Client: The target is superoxide dismutase [Cu-Zn] from a Gemmatimonadales bacterium.

Target sequence: MSAHYAPAFLAAVTLASCGGQARGPDGSTLPPPSASAALFDTAGTRVGLATFSETDGAGRLGISVSGLSPGQHGMHVHENGACTPPAFESAGSHFNPGSTQHGLMNPAGPHAGDLPGLTAESDGSADTTFSVPVSLLGEGSGSMVGPEKRAFVIHADPDDQKTDPSGNSGSRVVCGVIERR

Starting binder: MFSEAQEELLEEAYRWLEENGYDPETATPEELKDFFEEEQGMRLSAQELQNFLYLFRMWLRARRRRRQ

Backbone model:
Amino acid sequence: MSAHYAPAFLAAVTLASCGGQARGPDGSTLPPPSASAALFDTAGTRVGLATFSETDGAGRLGISVSGLSPGQHGMHVHENGACTPPAFESAGSHFNPGSTQHGLMNPAGPHAGDLPGLTAESDGSADTTFSVPVSLLGEGSGSMVGPEKRAFVIHADPDDQKTDPSGNSGSRVVCGVIERR
Amino acid sequence: MFSEAQEELLEEAYRWLEENGYDPETATPEELKDFFEEEQGMRLSAQELQNFLYLFRMWLRARRRRRQ
Repeated sequence: MSAHYAPAFLAAVTLASCGGQARGPDGSTLPPPSASAALFDTAGTRVGLATFSETDGAGRLGISVSGLSPGQHGMHVHENGACTPPAFESAGSHFNPGSTQHGLMNPAGPHAGDLPGLTAESDGSADTTFSVPVSLLGEGSGSMVGPEKRAFVIHADPDDQKTDPSGNSGSRVVCGVIERR
Repeated sequence: MFSEAQEELLEEAYRWLEENGYDPETATPEELKDFFEEEQGMRLSAQELQNFLYLFRMWLRARRRRRQ
């Protein structure tokens, strides 16, 4: 394969963007996401949505959220599907079925629940899609989306991607229980 | 697991890193940026590179478990 012909690779890496809706044999639209999390801030106010979906064997995590301080925020899947404000301690630790350390840049990591950082715009909003391994959206105990419920959490500070157990990402400022559809 | 297209790209990145004297197990965003520019003809944003690094690290971990 020539290095100059990789548009399909970019689409597979970054987004499963169709620009429209595919229809089923009966004319219906694509099924809803495999799972989603309504996102709440420390006051218990709805501030966004995280969606977990699969298209053509590729996993996707979509995030639409408001009310963040501008700049970078750590985000992770936590082991317990409970989002009790204001501190969200109920969500427990990072989802880590493999008993590894935190961090994408840590040779002893990452956690299954570790994710890239999220960037909030100057108005406090973020609307971003990430590719994720589709195996994390399956039915097994290593899944982010079940069978046991997990929580999606956004932190106050950047994740340094190196320091166990949380990358020094600070307090939990947004939380949502991941619900399979 | 990963889609077929993702598996191909991740394998290519792994081989490219080895062939260029880098250690895939500790690959940096800058090294992966060079892979995309030189081998794929693509200039990725910082966010796109972070997402690929995430996929690459998860893939490496799955690969190590299969070899165990």

Consultant: Every structure and outcome here is a computed prediction, with nothing measured at the bench.

Client: Is the Gln6Asn design worse at binding the target than the starting one?

Consultant: No, it is predicted to be equivalent. Gln6, in the binder's first helix, only grazes target Ala12, Gly57, Ala58 and Ser131, and the shorter Asn makes no lasting contact. Binder Met1 also loses its hydrogen bonds to the target, at no apparent net cost. The starting design remains the incumbent.

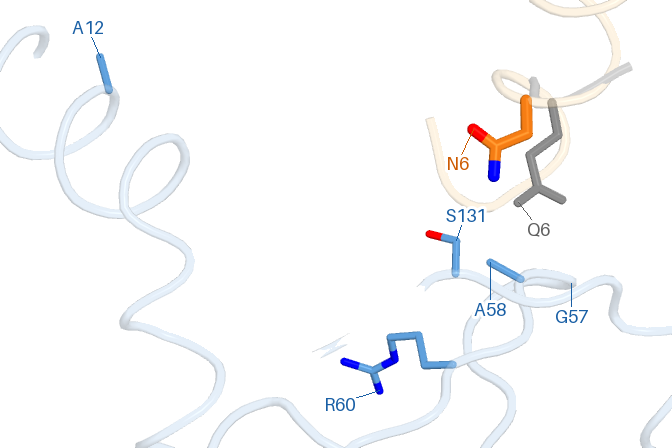
Gln6Asn near target Ala12, Gly57, Ala58 and Ser131, with the old side chain in gray, the new one in orange and target residues in blue. Dashes in these pictures mark polar contacts in a single prediction; the text follows the consensus of the predictions, so the two can differ.

Client: Following Leu55Tyr, how does the binder compare with the incumbent?

Consultant: It is predicted to bind worse. Leu55, in the third helix, rests against target Ser131, Val132 and Pro133. With Tyr there is no reliable bound arrangement to inspect, but the larger ring may not fit that space.

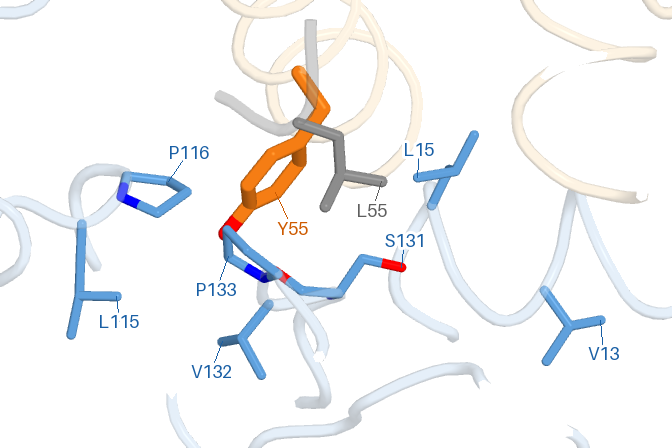
Leu55Tyr with target Ser131, Val132 and Pro133.

Client: Is Leu55Gln deleterious to binding?

Consultant: Yes, the prediction is that it is, and again the binder cannot be placed with confidence. Gln is close to Leu in size but polar. Both results suggest that the target's Ser131 to Pro133 stretch prefers a nonpolar partner of moderate size, so Leu55 stays.

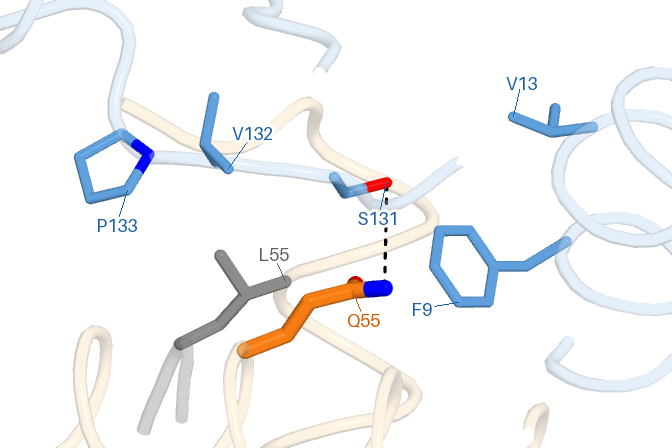
Leu55Gln with target Ser131, Val132 and Pro133.

Client: Is binding preserved in the Glu8Leu design?

Consultant: Yes, it is expected to be essentially preserved. Neither side chain at this first-helix position holds a contact with the target, so the added hydrophobic surface seems to go unused. The binder shifts and sheds some contacts near its N-terminus, and the incumbent stands.

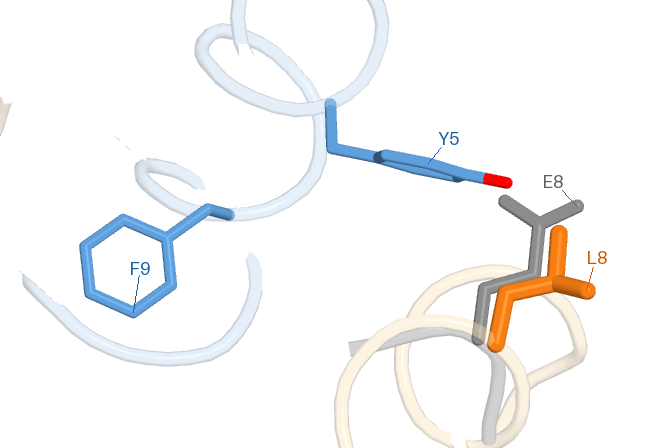
Glu8Leu with target Tyr5 and Phe9.

Client: I'm tempted to drop Gln6Phe from the panel. Would that mean missing a better binder?

Consultant: No, drop it; predicted binding declines. The light touch of Gln6 gives way to an uncertain binding mode. Since the smaller Asn is tolerated, I suspect a bulky ring crowds the area around target Ala12 and Ala58.

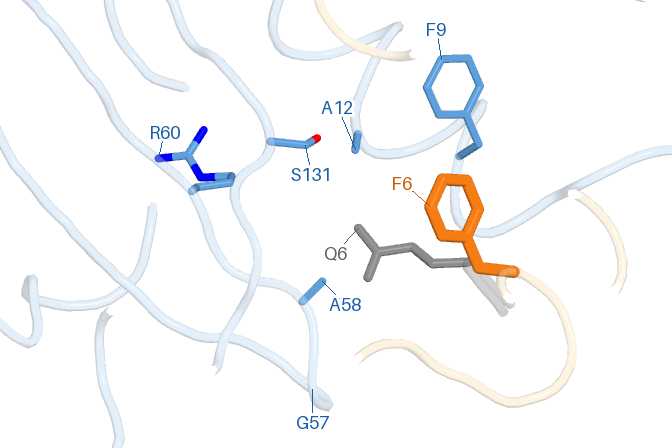
Gln6Phe with target Ala12, Gly57, Ala58 and Ser131.

Client: Is the Tyr54Val design worse at binding than the incumbent?

Consultant: Yes, it is predicted to be far worse. From the third helix, Tyr54 lies against target Leu104, Leu115, Pro116, Val132 and Pro133, and with Val no dependable placement emerges. A short, branched side chain probably cannot span this hydrophobic patch as the ring does, and it also suits a helix less well. Tyr54 stays.

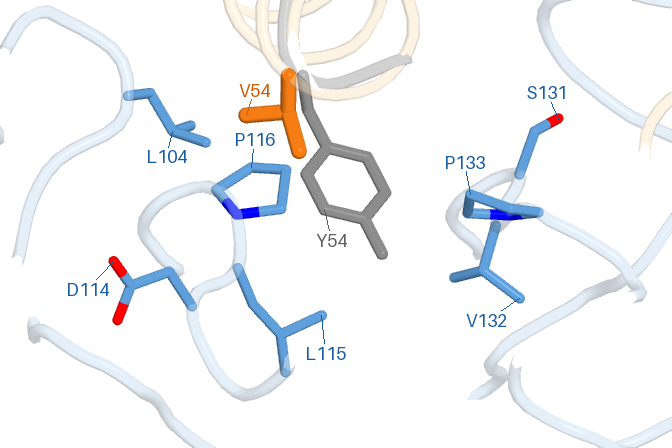
Tyr54Val, laid onto the earlier design's pose, with target Leu104, Leu115, Pro116, Val132 and Pro133.

Client: How does the binder compare after Leu9Val?

Consultant: It binds comparably in the prediction. Leu9, in the first helix, meets target Phe9 and Val13, while the shorter Val keeps only Phe9. Binder Met42 also picks up that ring, which may offset the loss. The incumbent is unchanged.

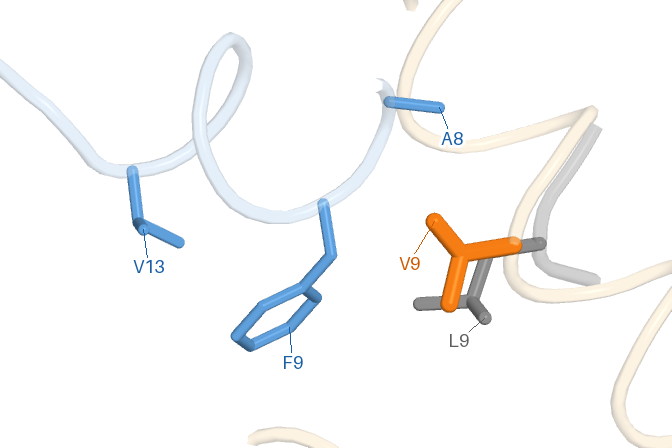
Leu9Val with target Ala8, Phe9 and Val13.

Client: Does Gln40Arg harm binding?

Consultant: No, it is predicted to be neutral. Gln40, in the second helix, leans on target Phe9, whereas Arg finds no steady partner. That contact appears dispensable, though nothing is gained, so Gln40 remains.

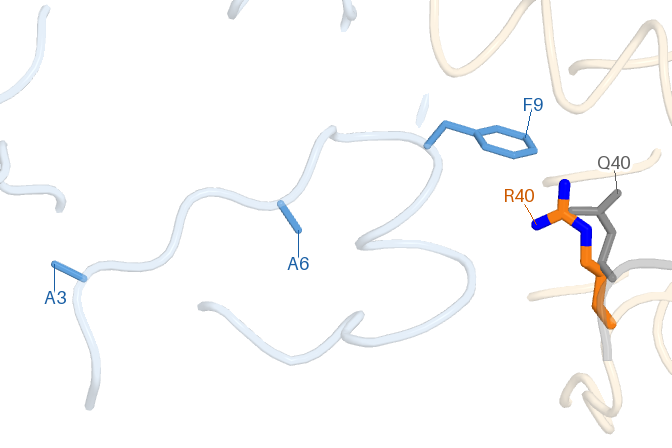
Gln40Arg with target Ala3, Ala6 and Phe9.

Client: Does the Gln47Ala design retain binding?

Consultant: Yes, modelled binding is essentially retained. Gln47, early in the third helix, just brushes target Thr128, and Ala loses that touch. Other contacts come and go, including a new one between binder Gln50 and target Pro116, without displacing the incumbent.

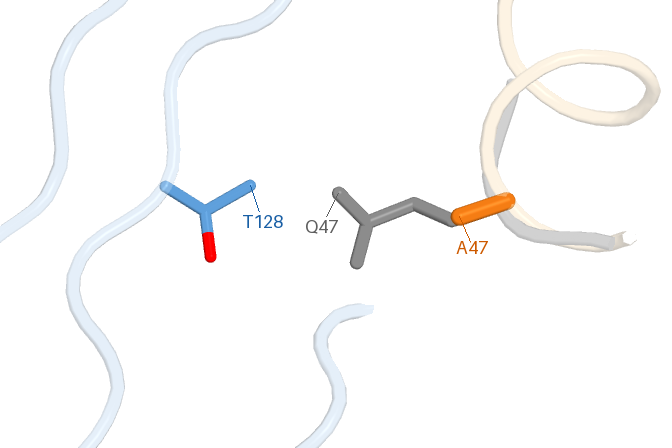
Gln47Ala with target Thr128.

Client: Would I miss a better binder by leaving out Gln47Asn?

Consultant: No, it is expected to bind about the same. Asn trades the faint contact with target Thr128 for an equally faint one with Thr119. With Ala also tolerated, this side chain seems to contribute little, and Gln47 stays.

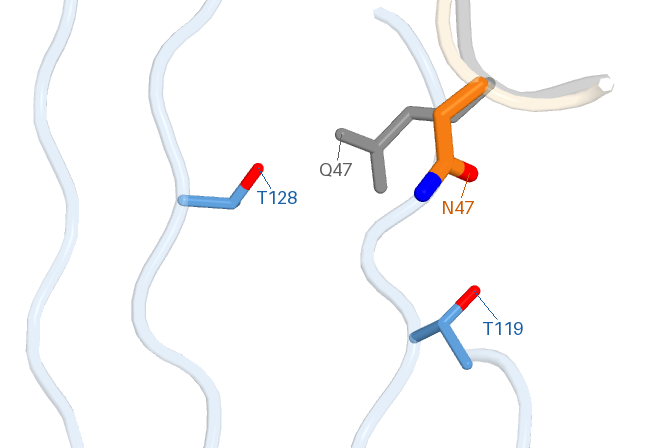
Gln47Asn with target Thr119 and Thr128.

Client: Is Pro29Asn worse than the incumbent?

Consultant: No, the two are predicted to be equivalent. Pro29, in the second helix, sits against target Met105, and Asn lets go of it. The binder shifts and its Arg57 takes up contact with Met105, perhaps compensating. The substitution is not carried forward.

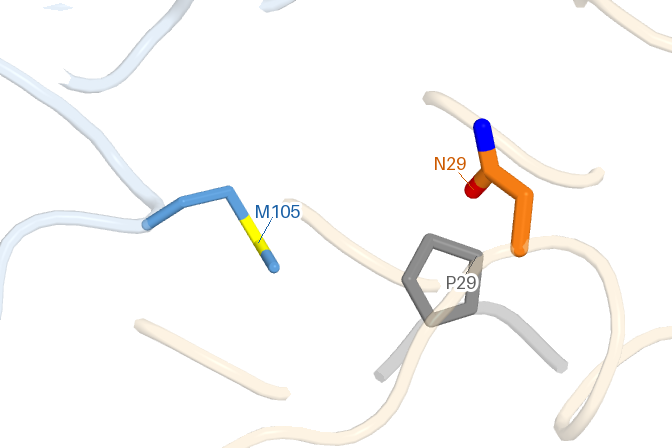
Pro29Asn with target Met105.

Client: Following Arg64Phe, how does binding compare?

Consultant: Computed binding is comparable. Arg64, late in the third helix, only skims target Gly109, and the ring finds nothing lasting to rest on. Far from the substitution, binder Phe36, Met42 and Leu44 gain contact with target Phe9 while other contacts lapse. The incumbent holds.

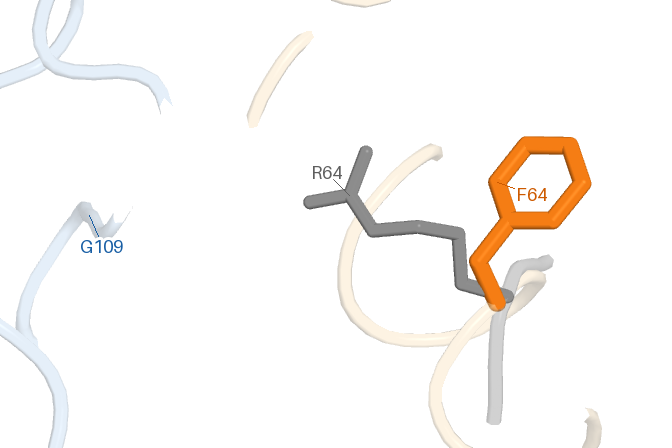
Arg64Phe with target Gly109.

Client: Is Gln50Met deleterious to binding?

Consultant: No, it is predicted to be advantageous by a large margin. Gln50, in the third helix, scarcely reaches target Pro116, whereas Met settles against target Leu104 and Gln161. Binder Leu53 now meets Leu104 too, and binder Ser3 gains a backbone hydrogen bond with target Gly57. A flexible, nonpolar side chain probably covers Leu104 better than an amide can, extending the hydrophobic cluster around binder Tyr54. This design becomes the incumbent.

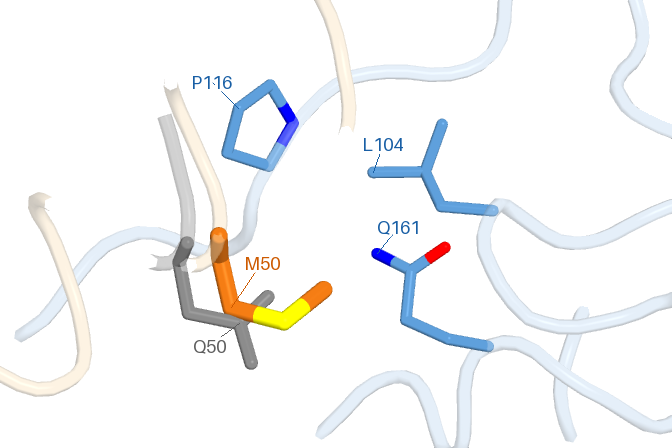
Gln50Met with target Leu104, Pro116 and Gln161.

Client: With Met50 in place, is binding preserved after Arg57Ile?

Consultant: Yes, it is essentially preserved in the prediction. Arg57, in the third helix, hydrogen-bonds to the backbone of target Leu104, Asn106 and Gly109 and lies against Pro110. Ile keeps only the Pro110 contact. New interactions, such as a hydrogen bond from binder Gln47 to target Thr119, may make up the difference, or Arg's bonds may be worth little more than those it would form with water. The incumbent keeps Arg57.

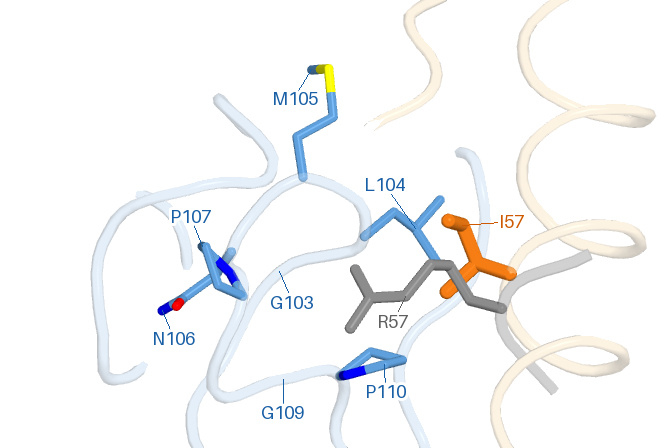
Arg57Ile with target Leu104, Asn106, Gly109 and Pro110.

Client: If I skip Leu44Tyr, do I lose a better binder?

Consultant: No, its expected binding is about the same. Leu44, in the loop before the third helix, touches target Phe9. Tyr touches target Leu10 instead as the binder shifts, apparently exchanging one hydrophobic contact for another. Leu44 stays.

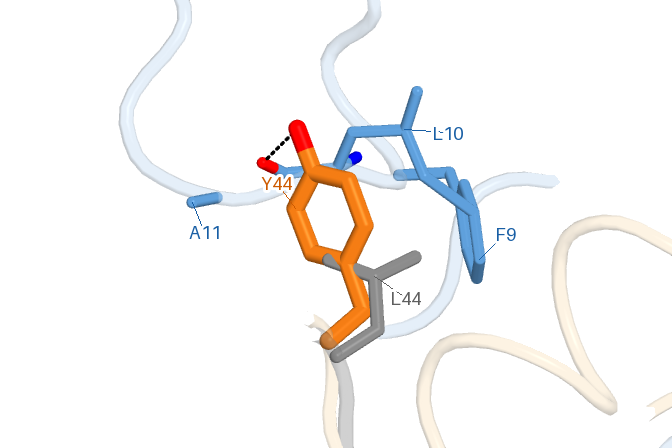
Leu44Tyr with target Phe9, Leu10 and Ala11.

Client: Is the Met58Phe design worse at binding than the incumbent?

Consultant: No, it is predicted to be better. Met58, a helical turn beyond Tyr54, contacts target Pro110, Ala112 and Pro133. Phe keeps these and also reaches Leu136. The broad, rigid ring probably fills this nonpolar site more completely, and the design becomes the incumbent.

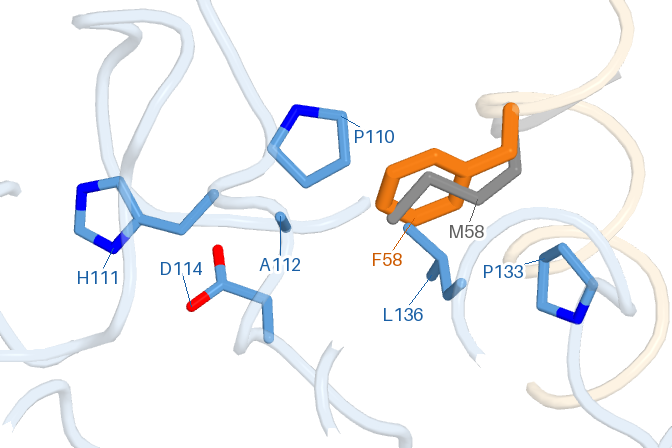
Met58Phe with target Pro110, Ala112, Pro133 and Leu136.

Client: Which design is best overall?

Consultant: The one combining Gln50Met and Met58Phe. It is predicted to bind far better than the starting design, with a confidently modelled interface.

Final binder: MFSEAQEELLEEAYRWLEENGYDPETATPEELKDFFEEEQGMRLSAQELMNFLYLFRFWLRARRRRRQ

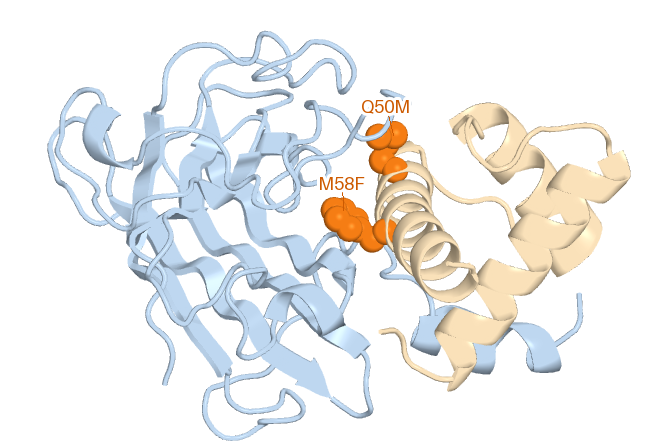
The final complex, with the target in pale blue, the binder in pale orange and the substituted side chains, Met50 and Phe58, as orange spheres.

Client: What does this target want from a binder?

Consultant: The predictions favor a hydrophobic face on the binder's third helix. That means a flexible nonpolar side chain such as Met at position 50 against target Leu104, and a large ring such as Tyr at 54 across target Leu104, Leu115, Pro116, Val132 and Pro133. They also favor Leu at 55 along target Ser131 to Pro133, and Phe at 58 among target Pro110, Ala112, Pro133 and Leu136.

Around that face, binder Asn51, Arg57 and Arg61 hydrogen-bond to the target's backbone, although Arg57 appears replaceable and the other two are untested. Binder positions 8, 9, 29, 40, 44, 47 and 64 tolerate the substitutions tried without a predicted gain, so extra hydrophobicity seems to pay only where it adds to the central cluster. The predictions advise against shrinking Tyr54 to Val, replacing Leu55 with a bulkier or polar residue, and putting a large ring at position 6.